# Editing an antibody Fv against the Trp operon repressor

The target is the Trp operon repressor from unclassified Gammaproteobacteria.

Target sequence: MSVANAKEVKEFTELCINAKNPRLITLLFNLFFTHEELENLSLRVSIVSELIKKEKTQREIAKHLNVSIAKISRGSNELKRTDKKLLAYLESHLHCK

Starting Fv, with each chain numbered sequentially: VH: QVQLVQSGAEVKKPGASVKVSCKASGYSFEFRFIHWVRQAPGQGLEWIGKILAFFDVIHFNQKFEDRATLTVDRSTSTVYMELSSLRSEDTAVYYCAKLTDRGKMYWGQGTTVTVSS VL: DIQMTQSPSSLSASVGDRVTITCRTSGNINNRLAWYQQKPGKAPKLLIYNANNLADAVPSRFSGSGSGTDYTLTISSLQPEDFATYYCQHNNDYDSTFGGGTKVEIK

All structures and binding effects described here come from computation, and none has been measured.

## Heavy Arg102Lys

Heavy Arg102, in CDR-H3, only grazes target Ser68. Think of Arg102Lys as a neutral edit for predicted binding. The lysine finds no lasting contact, so this position probably contributes little with either basic side chain. The starting design remains the best so far.

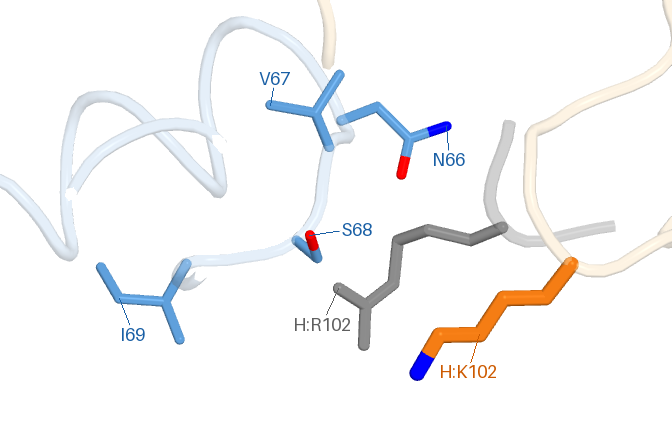
Heavy Arg102Lys near target Asn66, Val67, Ser68 and Ile69, with the old side chain gray, the new one orange and target residues blue. The close-ups each come from a single predicted structure, whose polar contacts are dashed; the discussion ignores those that don't recur across predictions.

## Heavy Leu52Asp

Heavy Leu52, in CDR-H2, rests against target Leu38. It would seem that Leu52Asp leaves predicted affinity far lower. The model cannot place the variant with confidence. A charged group is probably a poor substitute in a leucine-to-leucine contact, and Leu52 stays.

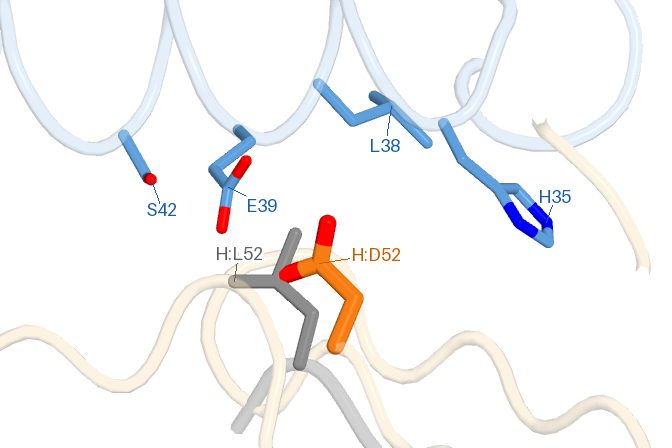
Heavy Leu52Asp, laid onto the earlier design's pose, with target His35, Leu38, Glu39 and Ser42.

## Heavy Lys50Arg

Heavy Lys50, in CDR-H2, lies against target His35 and hydrogen-bonds to it. The Lys50Arg variant is expected to lose affinity.

Arginine keeps the packing without the bond. Heavy Val57 and His59 trade His35 for target Asn30, heavy Phe55 gains a backbone bond to target Thr26, and light Asp93 loses its backbone bond to His35. The larger side chain seems to disturb the cluster around this histidine, and Lys50 is retained.

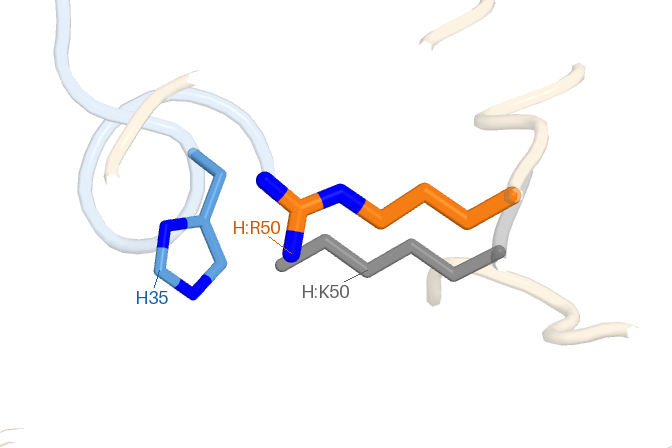
Heavy Lys50Arg beside target His35.

## Heavy Phe55Tyr

Heavy Phe55, in CDR-H2, nestles among target Phe29, Leu38, Leu41 and Ser42. Model output for Phe55Tyr: severely impaired binding. No reliable pose emerges. This largely hydrophobic patch may offer neither room nor a partner for the added hydroxyl, and the edit is dropped.

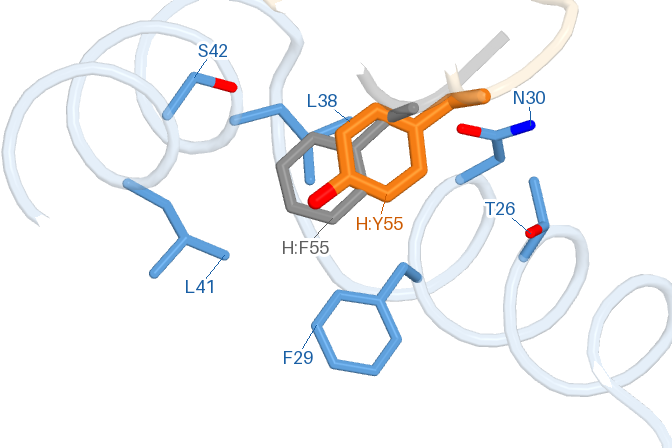
Heavy Phe55Tyr with target Thr26, Phe29, Asn30, Leu38, Leu41 and Ser42.

## Heavy Leu52Thr

This design puts threonine in place of the leucine that meets target Leu38. By the model's reckoning, the Leu52Thr variant is a much weaker binder than the best design so far. Its placement is uncertain too. Threonine is uncharged, so charge alone is unlikely to explain both results here. The position probably needs leucine's nonpolar reach, and leucine is kept.

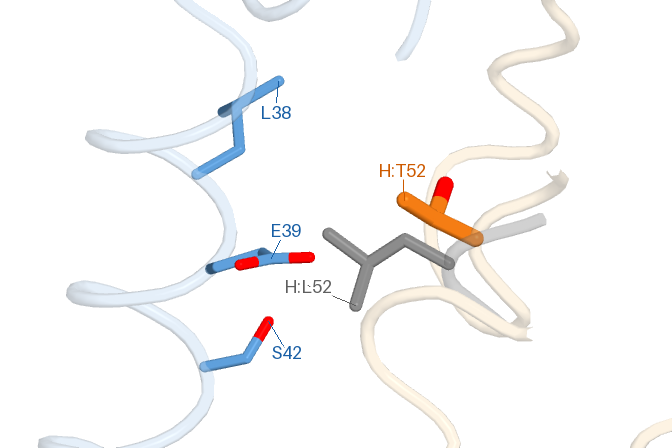
Heavy Leu52Thr with target Leu38, Glu39 and Ser42.

## Heavy Phe55His

Histidine replaces the ring that contacts target Phe29, Leu38, Leu41 and Ser42. Introducing Phe55His sharply lowers predicted affinity. The complex has no dependable arrangement. Tyrosine is larger than phenylalanine and histidine smaller, but both add polarity, which suggests that the patch favors a purely hydrocarbon ring. The starting design still leads.

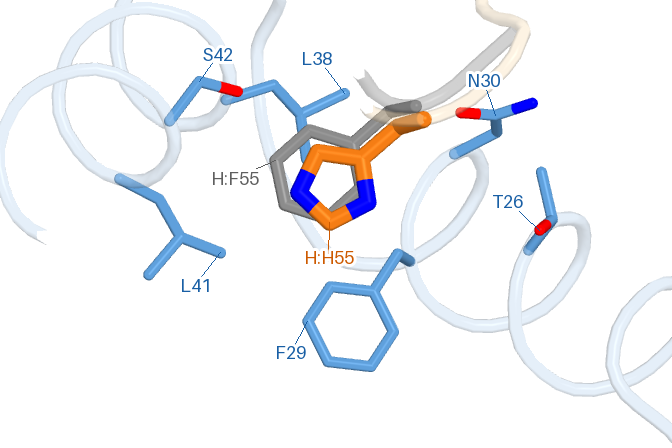
Heavy Phe55His with target Thr26, Phe29, Asn30, Leu38, Leu41 and Ser42.

## Heavy Thr100Ala

Heavy Thr100, in CDR-H3, brushes target Asn66. Think of Thr100Ala as a predicted upgrade to binding.

Alanine's contact is just as faint, but heavy Phe31 now reaches target Ser46, and heavy Arg32 comes near the like-charged target Lys71. Removing a branched side chain may let neighboring CDR-H1 settle differently. This becomes the best design so far.

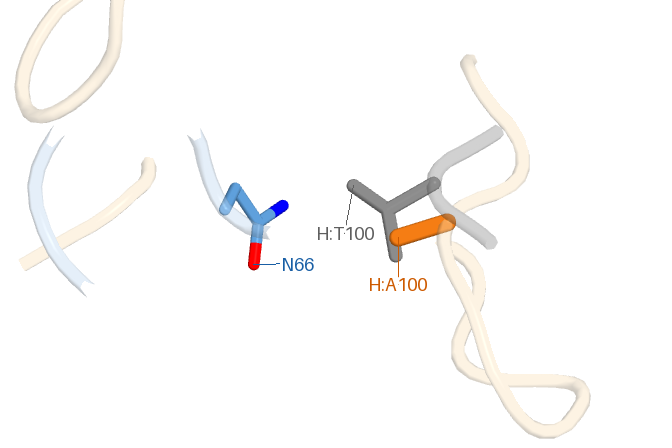
Heavy Thr100Ala beside target Asn66.

## Light Tyr94Pro

Light Tyr94, in CDR-L3, leans on target His35. It would seem that Tyr94Pro leaves modelled affinity higher.

Proline keeps that contact, while light Asp93 loses a backbone bond to His35 and sits near the like-charged target Glu36. These contacts do not explain the gain, though proline may stiffen the loop in a useful shape. Pro94 is carried forward with heavy Ala100.

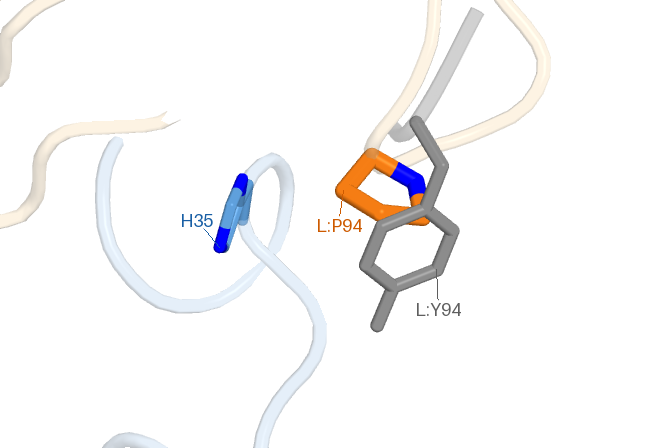
Light Tyr94Pro beside target His35.

## Light Asp93Ala

Light Asp93, in CDR-L3, touches target Thr34 and His35 and hydrogen-bonds to the backbone of His35 and Glu36, close to Glu36's negative charge. The Asp93Ala variant is predicted to lose affinity.

Alanine keeps only the His35 packing, and light Pro94 slips off that residue. Aspartate is well suited to capping the exposed backbone amides at the start of a helix, which probably outweighs the repulsion here. Asp93 stays.

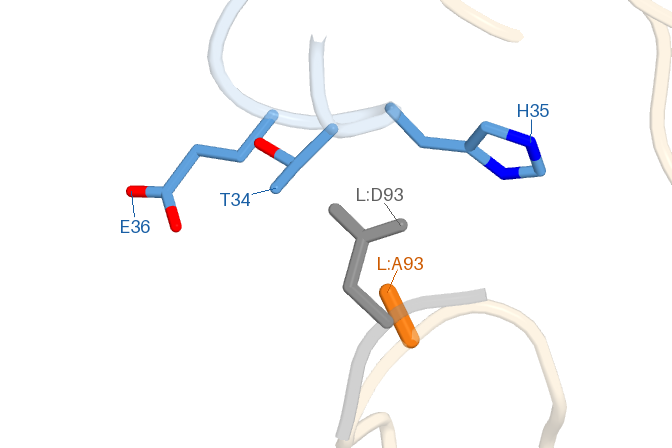
Light Asp93Ala with target Thr34, His35 and Glu36.

## Heavy Asp101Thr

Heavy Asp101, in CDR-H3, contacts target Val67, Ser68 and Lys71, bonding to the Ser68 backbone and forming a salt bridge with Lys71. Model output for Asp101Thr: impaired binding.

Threonine touches only Val67. Heavy Phe31 also loses target Ser46, and heavy Arg32 loses target Leu43. The carboxylate likely anchors this side of the interface, so it is kept.

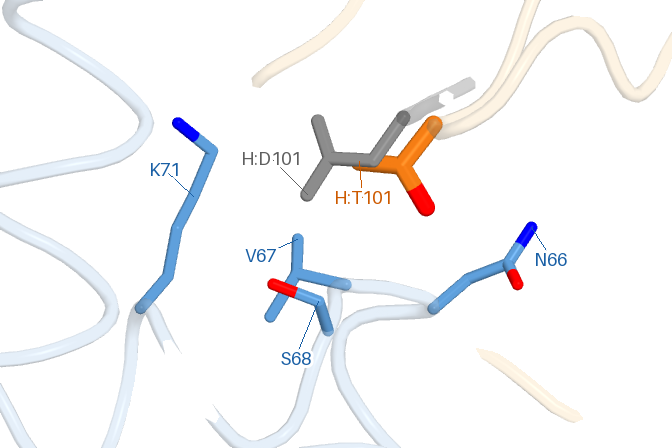
Heavy Asp101Thr with target Asn66, Val67, Ser68 and Lys71.

## Heavy Lys98Leu

Heavy Lys98, at the base of CDR-H3, makes marginal contact with target Asn66. By the model's reckoning, the Lys98Leu variant is a weaker binder than the best design so far.

Leucine has no stable target contact. Heavy Tyr106 gains a hydrogen bond to Asn66, but heavy Asp101 no longer packs against target Ser68. The lysine may help position the loop, and it remains.

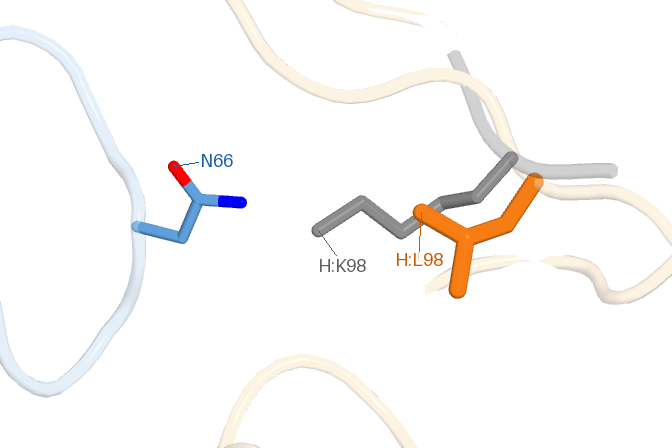
Heavy Lys98Leu beside target Asn66.

## Heavy Phe33Val

Heavy Phe33, in CDR-H1, lies across target His35 and Glu39, and its backbone hydrogen-bonds to Glu39. Introducing Phe33Val greatly lowers expected affinity. The model settles on no convincing pose. Valine is hydrophobic but probably lacks the broad, flat face needed to cover both residues. The edit is discarded.

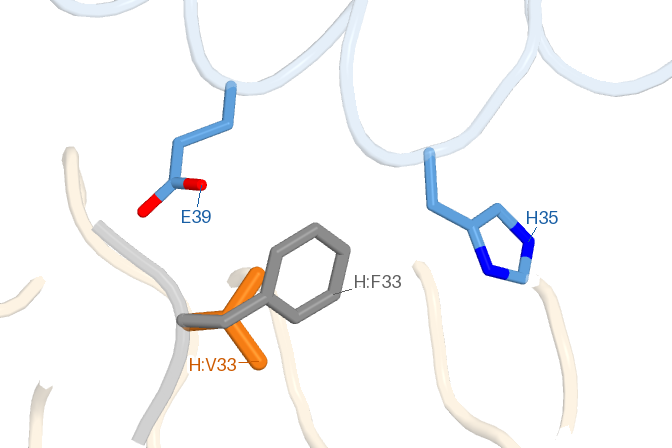
Heavy Phe33Val with target His35 and Glu39.

## Heavy Tyr106Pro

Heavy Tyr106, at the end of CDR-H3, skims target Asn66. Think of Tyr106Pro as a predicted downgrade to binding.

Proline has no persistent target contact, heavy Asp101 loses target Val67, and heavy Arg32 loses target Leu43. Proline's constrained backbone may distort the loop and shift its neighbors. Tyr106 is retained.

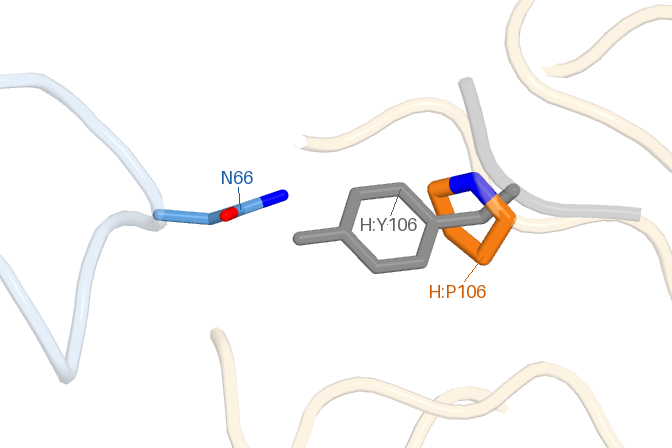
Heavy Tyr106Pro beside target Asn66.

## Heavy Tyr27His

Heavy Tyr27, in CDR-H1, sits against target Asn66. It would seem that Tyr27His leaves predicted affinity about where it was.

Histidine lightly touches target Lys63, His64 and Asn66, and heavy Asp101 loses its packing with target Ser68. This edge of the interface appears to tolerate either ring. The best design so far keeps tyrosine.

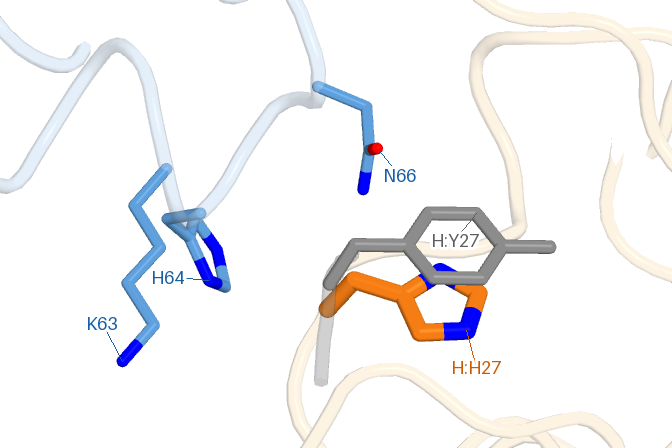
Heavy Tyr27His with target Lys63, His64 and Asn66.

## Heavy Phe33Gln

Glutamine replaces the ring that covers target His35 and Glu39. The Phe33Gln variant is expected to lose a great deal of affinity. As with valine, no trustworthy pose results. A longer, polar side chain seems no better at standing in for the aromatic face, and Phe33 stays.

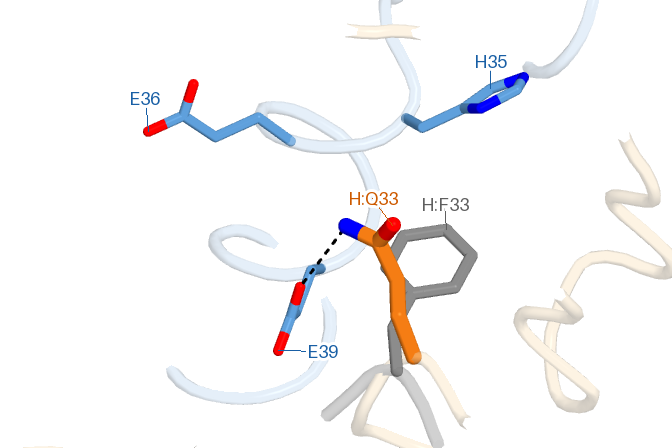
Heavy Phe33Gln with target His35, Glu36 and Glu39.

## Heavy Val57Ala

Heavy Val57, in CDR-H2, abuts target His35. Model output for Val57Ala: improved binding.

Alanine still touches His35. New hydrogen bonds link the heavy Phe55 backbone to target Asn30, heavy Lys98 to target Asn66, and light Asp93 to target Thr34. Meanwhile, heavy Lys50 loses its bond to His35, and heavy His59 loses its contact there. The smaller side chain may let the whole Fv seat more favorably. Ala57 joins heavy Ala100 and light Pro94 in the best design so far.

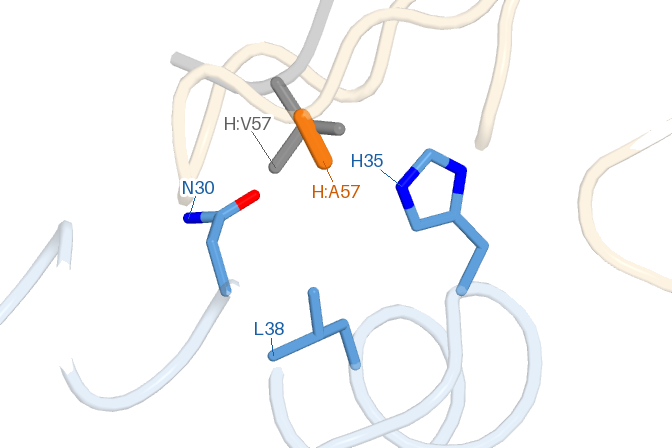
Heavy Val57Ala with target Asn30, His35 and Leu38.

## Heavy Phe33Gln with Ala57 in place

In this background, heavy Phe33 still spans target His35 and Glu39, with its backbone bonded to Glu39. By the model's reckoning, the Phe33Gln variant is a far weaker binder than the best design so far.

This time its contacts can be read. Glutamine keeps the packing and backbone bond with Glu39 and adds a side-chain bond to it. However, it leaves His35, and heavy Phe54 loses target Val45. The extra hydrogen bond apparently cannot repay the loss of aromatic packing, so Phe33 is kept.

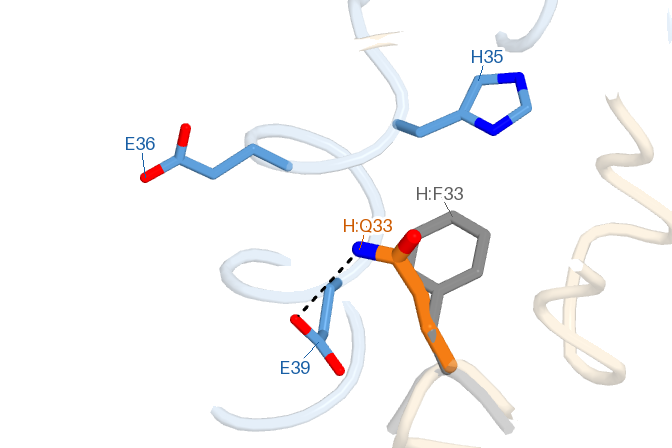
Heavy Phe33Gln in the Ala57 background, with target His35, Glu36 and Glu39.

## Heavy Phe31Tyr

Heavy Phe31, in CDR-H1, covers target Ser42, Leu43 and Ser46, and its backbone bonds to Ser42. Introducing Phe31Tyr leaves predicted affinity about the same.

Tyrosine preserves these contacts and also reaches target Leu65. Unlike heavy position 55, this site seems to have room for a hydroxyl, though it gains nothing clear from one. The edit is not adopted.

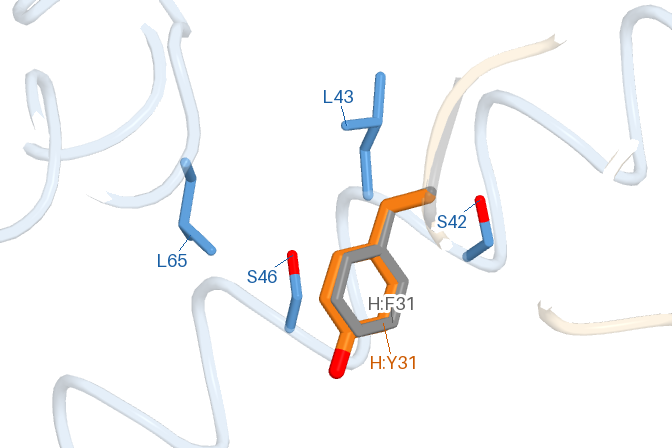
Heavy Phe31Tyr with target Ser42, Leu43, Ser46 and Leu65.

## The final design

The best design overall carries heavy Val57Ala, heavy Thr100Ala and light Tyr94Pro. It is predicted to bind far better than the starting design, with a confidently modelled interface.

Final Fv: VH: QVQLVQSGAEVKKPGASVKVSCKASGYSFEFRFIHWVRQAPGQGLEWIGKILAFFDAIHFNQKFEDRATLTVDRSTSTVYMELSSLRSEDTAVYYCAKLADRGKMYWGQGTTVTVSS VL: DIQMTQSPSSLSASVGDRVTITCRTSGNINNRLAWYQQKPGKAPKLLIYNANNLADAVPSRFSGSGSGTDYTLTISSLQPEDFATYYCQHNNDPDSTFGGGTKVEIK

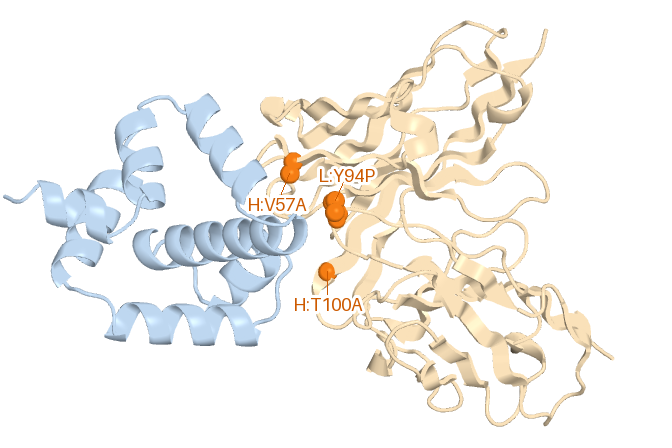
The whole final complex, with the target pale blue, the binder pale orange and the side chains that differ from the start as orange spheres.

## What this target wants from a binder

The predictions favor a nonpolar core against the target helix that runs from His35 to Ser46. They call for phenylalanine at heavy 33 over target His35 and Glu39, leucine at heavy 52 against target Leu38, and phenylalanine at heavy 55 in the patch around target Phe29, Leu38 and Leu41. Heavy 31 accepts phenylalanine or tyrosine.

On either side of this core, the predictions favor aspartates. Light Asp93 bonds to the backbone of target His35 and Glu36, and heavy Asp101 engages target Ser68 and Lys71. Around these anchors, modelled binding benefits from compact residues: alanine at heavy 57 and 100, and proline at light 94.

The predictions argue against smaller or more polar side chains at heavy 33, 52 and 55, against removing either aspartate, and against arginine in place of heavy Lys50. They also favor keeping heavy Lys98 and Tyr106, which may support CDR-H3 despite their modest contact with the target.